Side-chain replacements in an antibody against ribosomal protein bS20

The target was the bacterial small ribosomal subunit protein bS20: MPIIKSAIKRARQNTVRRSRRQPYKTHMKTMMRKMVDLTNEGKKDEAAKLLPSVYKTIDTAAKKNIIHPKNAARKKSRMAKLIAK

The starting antibody Fv, with its heavy (H:) and light (L:) chains each numbered sequentially, was: VH: QVQLQQSGPRLVRPSQTLSLTCAISGDSGGSAVQDYSWIRQSPSRGLEWLGRTDLDNPGYNDYAVSVKSRITVNPDTSRNQFTLQLNSVTPEDTALYYCARRDGEPPYRISDHFDYWGQGTLVTVSS VL: QSALTQPASVSGSPGQSITISCTGTSSDLGDATDVNWYQQHPDKAPKVLLYEDSNRPSGVSSRFSGSKSGNTASLTISGLQAEDQADYHCSSLPSSDLPVFGGGTKLTVL

Predicted complex (target, then binder):
């Protein structure tokens, strides 16, 4: 078997893994940024309505091994505190 | 503006405990969760992350594998500070020690980078 | 040894462009969440230069740019100036959630 075939297979597998993970990472960052933007604009009621969706995107990123579960817990705590008193 | 002010001894003898304190002052900008780290720098190793704590969640700590058996990072929320204790030091622990914050002012509140650093403390481990 | 590999030194003349590389494994860099870059002048603490691979904080010149492809991240400094002479450090956050750093690169402006 040509050595080139196995190297091509490894490169393709890595590319597929990255492309499958990037949409979840990008979505999480977008939702977290939206939370920050809403609270900076004084719209805490709108931020509170968004928070459950933000939690889901963070938890999904952890499930997909994009971030560690401890990092997910920290990010959720940060998002919740944005709308706290 | 957040300021991180370091204090502690600059000379420690081998086998003793290295202890440093980082005091946090200034306006945090209402950040909900902030973690604070100790990072050291030596010519042979460059920058090396050692460990972290969270002043808002005192049970949260993580440590680098290389020092995990010897390190403790303690938050002191009442004094708005945190400490590094590194036990059983050797001359290889000689380094410039920094404290740093991972959580920043907008737009960095969601980032995982170190946005504020202390002034640095050069600690020499020598008899 | 540092988890991320940087050249020990680079040099350039005023007005030139230079690139500093930062290479790691898939776990330490390629699949890590973000790559950050820090500038450190002599006797000063590091200062964040780039975050999330390519984003500049407020106050950082557009002469600094970053990219990441595969297992390599790059910092490019265009229009090199004397005050760019400093140490440059890359870092990433692997899925372990334990930050890693490069060994640092000393930039000399000739």
């Amino acid at each position: 078997m040509p050595i080139i075939k196995s190297a091509i297979k490894r490169a393709r597998q890595n590319t597929v893994r990255r492309s499958r993970r990037q949409p979840y990472k990008t979505h999480m960052k977008t939702m977290m940024r939206k939370m920050v933007d809403l609270t900076n604009e004084g719209k805490k009621d709108e931020a509170a309505k968004l928070l459950p969706s933000v939690y889901k995107t963070i938890d999904t990123a952890a499930k997909k091994n994009i971030i560690h579960p401890k990092n997910a817990a920290r990010k959720k705590s940060r998002m919740a505190k944005l709308i706290a008193k | 503006q957040v300021q991180l002010q370091q204090s502690g001894p600059r000379l420690v003898r081998p086998s003793q405990t290295l202890s440093l304190t980082c005091a946090i002052s200034g306006d945090s900008g209402g950040s909900a969760v902030q973690d604070y780290s100790w990072i050291r720098q030596s010519p042979s190793r460059g920058l090396e992350w050692l460990g972290r704590t969270d002043l808002d969640n005192p049970g949260y700590n993580d440590y680098a594998v290389s020092v995990k058996s010897r390190i403790t990072v303690n938050p002191d929320t009442s004094r708005n500070q945190f400490t590094l204790q590194l036990n059983s030091v050797t001359p290889e622990d000689t380094a410039l020690y920094y404290c740093a914050r991972r959580d920043g002012e907008p737009p960095y509140r969601i980032s995982d980078h170190f946005d504020y650093w202390g002034q640095g403390t050069l600690v020499t481990v020598s008899s | 040894q540092s988890a991320l590999t940087q050249p020990a030194s680079v040099s350039g003349s005023p007005g030139q462009s230079i690139t500093i590389s930062c290479t790691g494994t898939s776990s330490d860099l390629g699949d890590a969440t973000d790559v950050n870059w820090y500038q450190q002048h002599p006797d000063k603490a590091p200062k964040v230069l780039l975050y999330e691979d390519s984003n500049r904080p407020s106050g950082v010149s557009s002469r600094f740019s970053g990219s990441k492809s595969g297992n390599t991240a790059s910092l490019t400094i265009s229009g090199l100036q004397a005050e760019d002479q400093a140490d440059y450090h890359c870092s990433s956050l692997p899925s372990s959630d334990l930050p890693v750093f490069g060994g640092g690169t000393k930039l000399t402006v000739l």

Every structure here was modelled, and every verdict on binding was a prediction drawn from those models rather than a measurement.

The first design put aspartate in place of H:Arg52 and tryptophan in place of H:Tyr60, both in CDR-H2. The prediction for the pair, in short, was a setback. H:Arg52 had made no consistent contact, while H:Tyr60 had rested against the target's Arg74. Afterwards the antibody could not be placed reliably, so neither the charge reversal nor the larger ring could be singled out. The starting design remained the incumbent, the best so far.

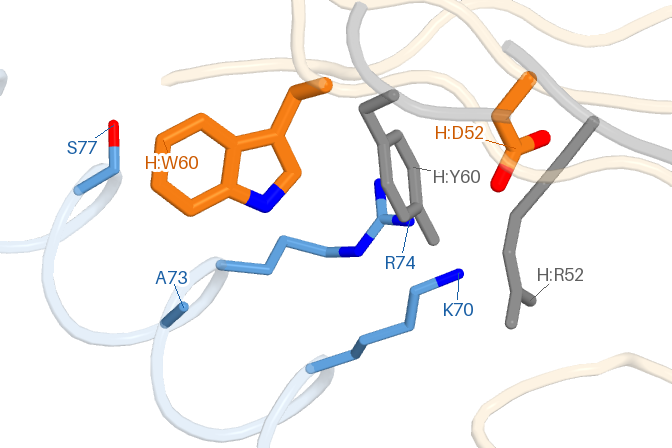
Aspartate at H:52 and tryptophan at H:60 near target Lys70, Ala73, Arg74 and Ser77, with old side chains gray, new ones orange and target residues blue. Only one of the repeated predictions is pictured each time, with dashes for its possible hydrogen bonds; the description keeps to bonds found in a majority of the models.

Next came serine in place of H:Tyr60. Against the target, this made for a better predicted binder, and it became the incumbent. The serine gave up the ring's contact with target Arg74 and found no steady partner. The antibody shifted, however, and H:Asp35 and H:Asp112 formed salt bridges to target Arg78, although the positive H:Arg102 also came near it and some light-chain contacts were lost. Removing the ring may have allowed a pose with better charge pairing.

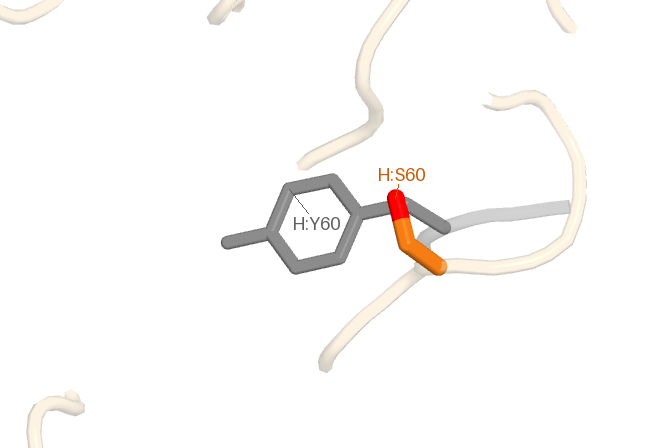
Serine in place of H:Tyr60, with the old binder laid onto the new pose and no target residue near enough to draw.

In the light chain, a design combined glutamate in place of L:Asp31, in CDR-L1, with asparagine in place of L:Asp97, in CDR-L3. In our computational screen, this was predicted to weaken binding. L:Asp31 had formed salt bridges with target Arg18 and Arg21, and L:Asp97 with target Arg74. Lengthening one acid or neutralizing the other could have disturbed those pairings, but no dependable model emerged to show it.

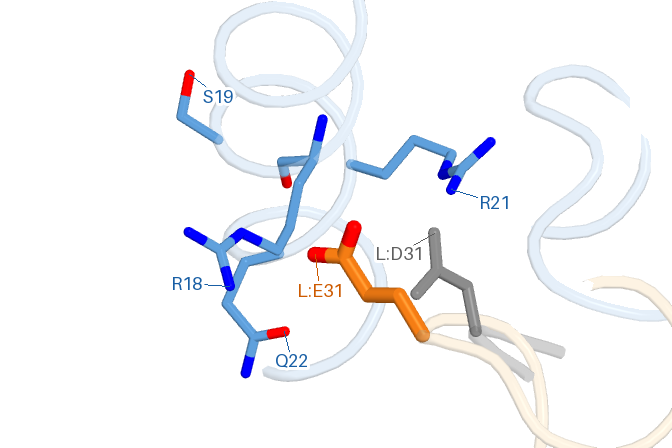
Glutamate in place of L:Asp31, with target Arg18, Ser19, Arg21 and Gln22.

With valine in place of H:Arg109, in CDR-H3, interaction with the target was predicted to be strongly favoured. The arginine had leaned on target Leu82. The valine instead nestled against target Arg78 and Met79, with a backbone hydrogen bond to Arg78. H:Asp103 gained a backbone hydrogen bond there too, and H:Arg102 moved from that arginine to target Arg74, though the H:Asp35 salt bridge was lost. A compact, uncharged side chain probably suited this helix, where hydrophobic residues lay among positive ones. This design became the incumbent.

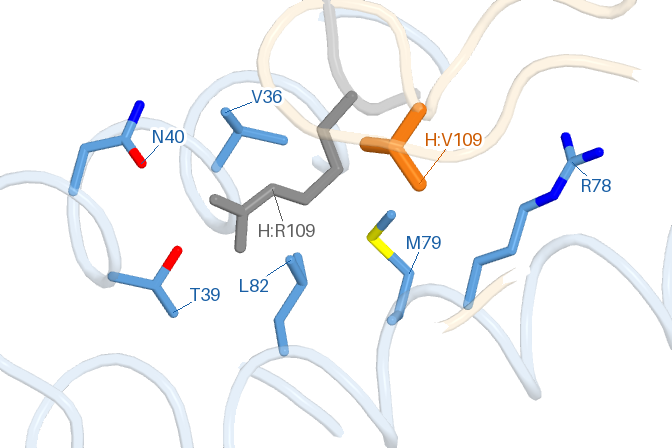
Valine in place of H:Arg109, with target Val36, Thr39, Asn40, Arg78, Met79 and Leu82.

With serine in place of H:Gln34, in CDR-H1, the modelled interface became neither stronger nor weaker. The glutamine had lacked a regular partner, and the shorter serine only grazed target Lys81, apparently too little to matter. The replacement was not kept in this round.

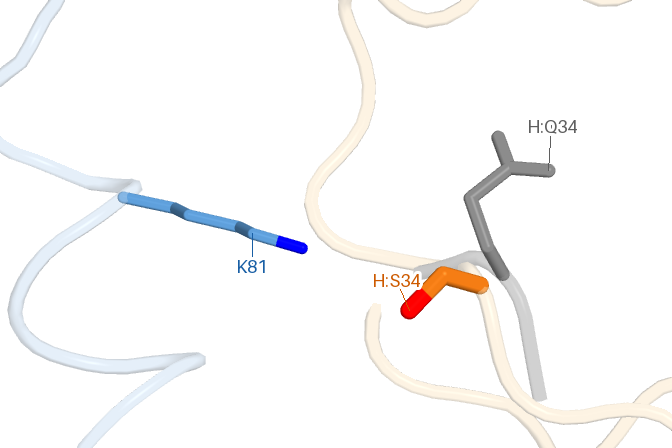
Serine in place of H:Gln34, beside target Lys81.

The following design paired serine in place of H:Gln34 with proline in place of H:Arg102, in CDR-H3. The computed verdict was an improvement, and both were carried forward. H:Arg102 had pressed against target Arg74, positive against positive, whereas the proline lightly brushed target Arg78. H:Ser34 now hydrogen-bonded to target Lys81, and H:Asp35 settled against Arg74 and recovered its salt bridge to Arg78. Since the serine alone had been neutral, the proline seemed to make the difference, plausibly by relieving repulsion, though it was never tested without the serine.

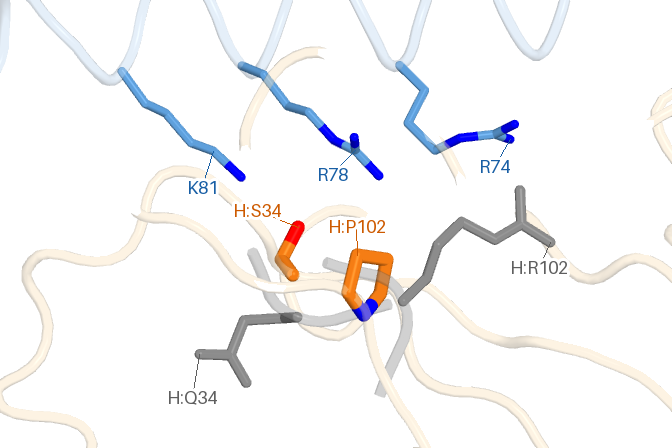
Proline at H:102 and serine at H:34, with target Arg74, Arg78 and Lys81.

Back in CDR-L1, leucine in place of L:Asp31 made for an essentially unchanged binder in the prediction. The aspartate's salt bridges, by now to target Arg17 and Arg18, gave way to packing and a backbone hydrogen bond with target Arg21. Arginine has a hydrocarbon stem that leucine can lie along, which perhaps offset the lost attraction. The incumbent stayed.

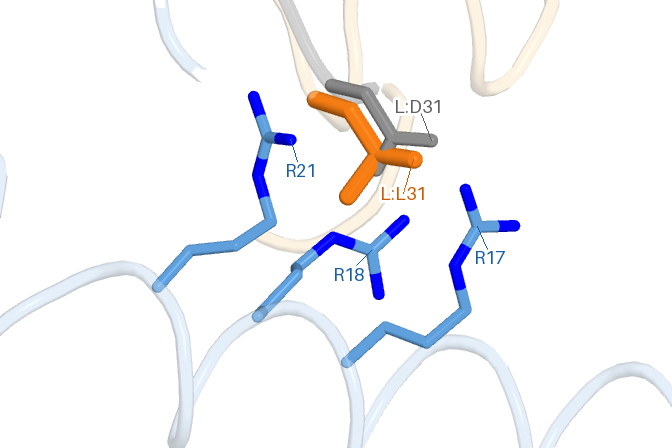
Leucine in place of L:Asp31, with target Arg17, Arg18 and Arg21.

In the same loop, glutamine in place of L:Ser26 was predicted to leave binding about the same. The serine had hydrogen-bonded to target Arg18, while the longer glutamine reached target Asn14, a helical turn away, touching it and bonding there instead. It looked like an even trade, and the serine was retained.

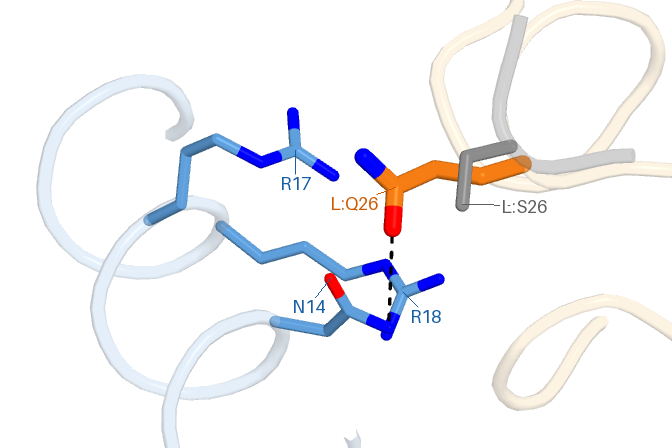
Glutamine in place of L:Ser26, with target Asn14, Arg17 and Arg18.

With glycine in place of L:Ser26, the computed interaction was largely unaffected. Lacking a hydroxyl, the residue lost its hydrogen bond and merely skimmed target Arg18, and L:Asp31 lost its salt bridge to target Arg17. The serine's bond therefore seemed dispensable, though the incumbent stood.

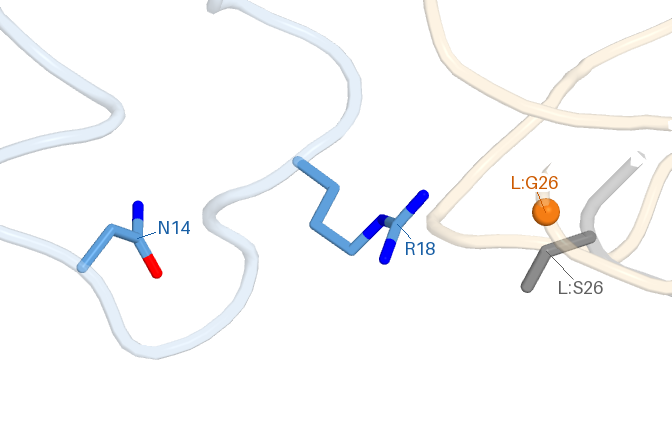
Glycine in place of L:Ser26, with target Asn14 and Arg18.

Another design had tryptophan in place of H:Gly29, in CDR-H1, and tyrosine in place of L:Asp97. Under these replacements, the predicted interface became far weaker. The glycine had only just reached target Lys85, but the aspartate had lain against target His68 and Asn71 and formed a salt bridge with Arg74. The variant gave no trustworthy pose. Lost charge or added bulk at either site might have been responsible, and both replacements were dropped.

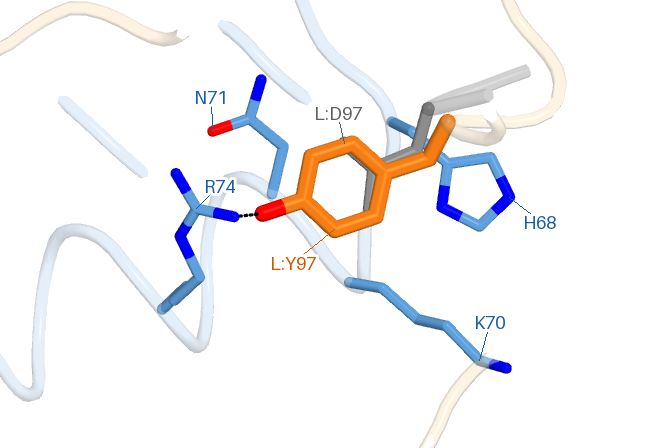
Tyrosine in place of L:Asp97, with target His68, Lys70, Asn71 and Arg74.

Then came arginine in place of L:Gly30 with glutamate in place of L:Asp31, neighbours in CDR-L1. The prediction amounted to a neutral change. Where the glycine had scarcely met target Arg18, the arginine brought a like charge close to it. The glutamate paired with target Arg21 instead of Arg17 and Arg18. New backbone hydrogen bonds elsewhere, including to target His68 and Lys70, may have balanced the costs. Neither replacement was kept.

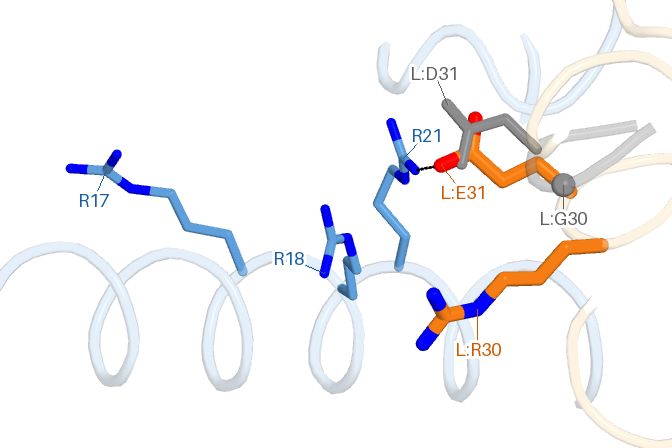
Arginine at L:30 and glutamate at L:31, with target Arg17, Arg18 and Arg21.

On its own, glutamate in place of L:Asp31 made for a binder of about the same predicted strength, and the incumbent held. The salt bridges to target Arg17 and Arg18 gave way to glancing contact with Arg18, Gln22 and Lys25, while L:Asp34 gained a salt bridge to Lys25. This tolerance hinted that asparagine at L:97 had caused the earlier light-chain setback, although that pair was tested on a different incumbent.

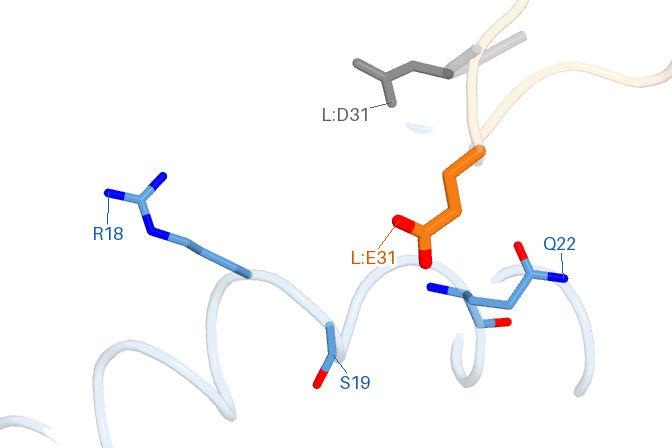
Glutamate in place of L:Asp31 near target Arg18, Ser19 and Gln22, with the old binder laid onto the new pose.

Still in CDR-L1, a design put tyrosine in place of both L:Ser26 and L:Asp34. In the screen, this was predicted to weaken binding greatly, and it was set aside. The serine had bonded to target Arg18 and the aspartate had paired with target Lys29, but the tyrosines' contacts could not be determined. Because L:26 had accepted glutamine and glycine, suspicion fell on losing the acid, although a ring at L:26 might also have been too large.

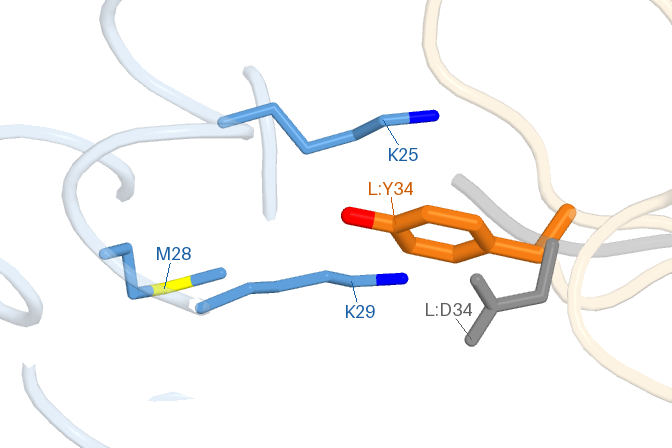
Tyrosine in place of L:Asp34 near target Lys25, Met28 and Lys29, with the variant laid onto the earlier design's pose.

With histidine in place of H:Gly30, in CDR-H1, interaction with the target was expected to be about the same. The glycine had made marginal contact with Lys85 at the target's end, and the histidine held on to nothing. This edge position seemed to offer room without reward, and the glycine stayed.

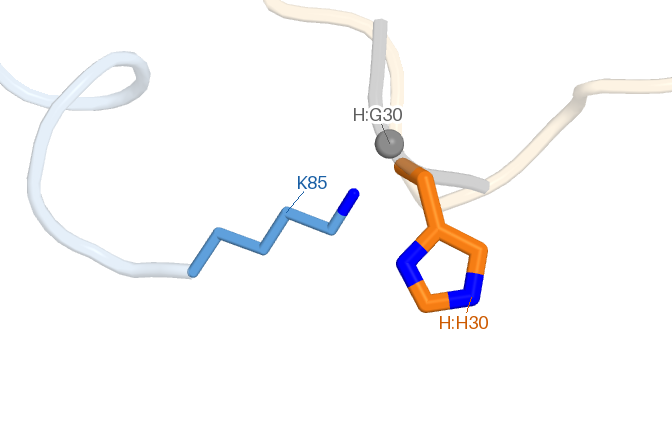
Histidine in place of H:Gly30, beside target Lys85.

With serine in place of both H:Gly30 and the CDR-H2 residue H:Asp56, the modelled interface became neither stronger nor weaker. H:Ser30 lost the faint contact with target Lys85. At H:56, a salt bridge to target Lys81 became a hydrogen bond, suggesting that a neutral polar partner could serve that lysine. The incumbent was unchanged.

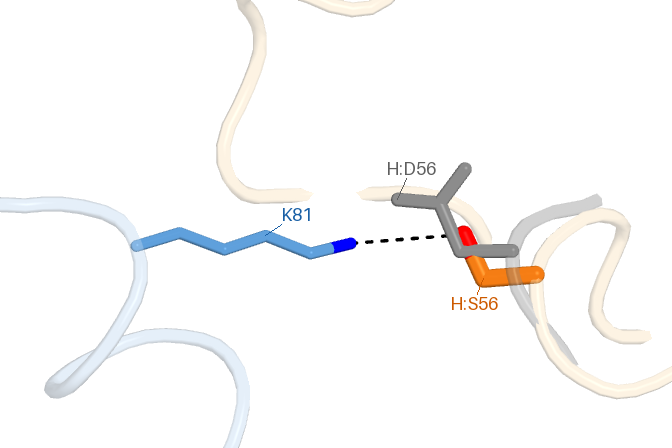
Serine in place of H:Asp56, beside target Lys81.

For serine in place of H:Asp35, in CDR-H1, the computed result was a neutral change, and it was not adopted. The aspartate had sat against target Arg74 and paired with Arg78, whereas the serine hardly reached Arg74. L:Asp97 gained a hydrogen bond to target Asn71. Perhaps H:Asp112, which engaged both arginines in the incumbent, made this acid redundant.

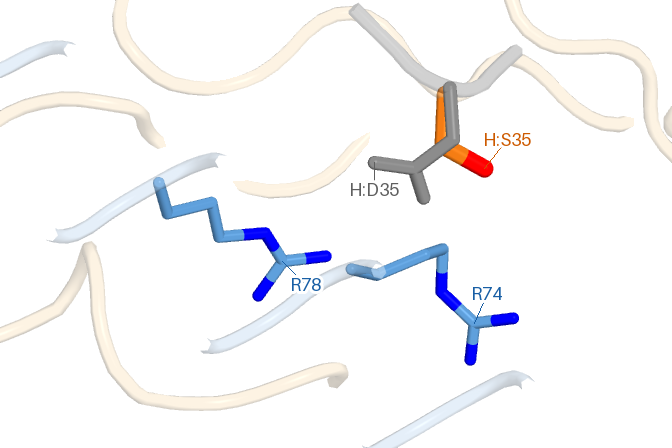
Serine in place of H:Asp35, with target Arg74 and Arg78.

In CDR-L3, leucine in place of L:Ser96 made for a far worse predicted binder. The serine had been in slight contact with target His68. The leucine lay against target Met32 and Arg33, with the antibody in a different pose. That new packing apparently could not make up for leaving the incumbent's arrangement, and the replacement was discarded.

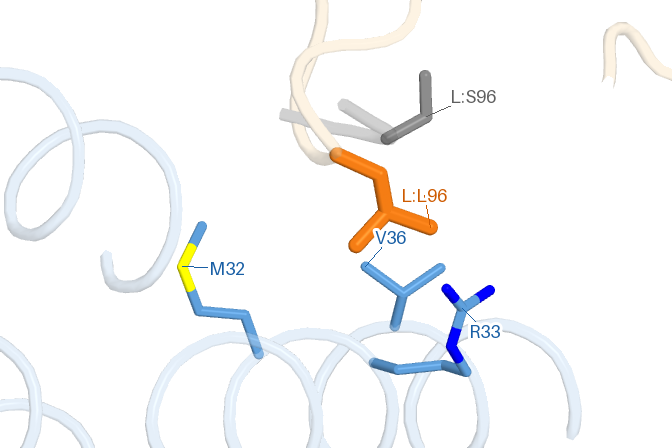
Leucine in place of L:Ser96 near target Met32, Arg33 and Val36, with the old binder laid onto the new pose.

The best design overall was therefore the sixth, with serine in place of H:Gln34 and H:Tyr60, proline in place of H:Arg102 and valine in place of H:Arg109. It was predicted to bind far better than the start, with moderate confidence in the modelled interface.

Its sequence was: VH: QVQLQQSGPRLVRPSQTLSLTCAISGDSGGSAVSDYSWIRQSPSRGLEWLGRTDLDNPGSNDYAVSVKSRITVNPDTSRNQFTLQLNSVTPEDTALYYCARPDGEPPYVISDHFDYWGQGTLVTVSS VL: QSALTQPASVSGSPGQSITISCTGTSSDLGDATDVNWYQQHPDKAPKVLLYEDSNRPSGVSSRFSGSKSGNTASLTISGLQAEDQADYHCSSLPSSDLPVFGGGTKLTVL

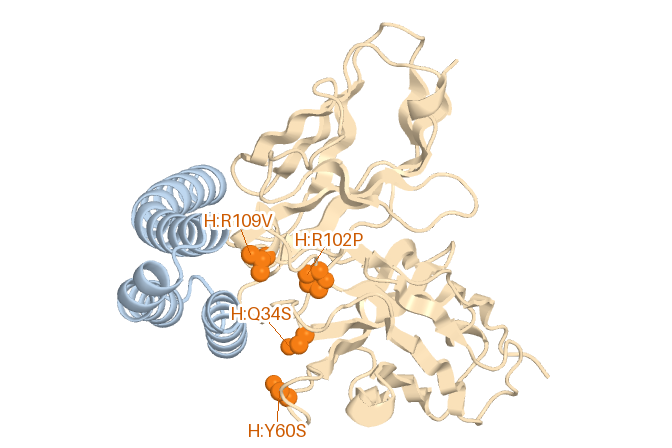
The whole final complex, with the target pale blue, the binder pale orange and side chains that differ from the start as orange spheres.

For this positively charged target, the predictions favoured an acidic binder with some compact hydrophobic contacts. On the heavy chain, H:Asp112 engaged target Arg74, Lys75 and Arg78, and the framework's H:Asp62 met Lys70. H:Ala32, H:Val33 and H:Val109 gathered around target Arg78, while H:Ile110 covered Met32 and Met79. On the light chain, L:Asp34 and L:Glu52 paired with target Lys29, and L:Asp97 with Arg74. Several of these positions were never varied, so their importance rested on modelled contacts alone.

The preferred side chains were a small one at H:60, a compact hydrophobic one at H:109, and proline at H:102 alongside serine at H:34. Not every salt bridge was needed, since L:31, H:35 and H:56 each tolerated an uncharged residue. The predictions argued against arginine at H:102 or H:109, near the target's own arginines, and against an aromatic ring at H:60 or leucine at L:96. More tentatively, because the evidence came from paired replacements, they favoured keeping the aspartates at L:34 and L:97 and avoiding bulky rings there.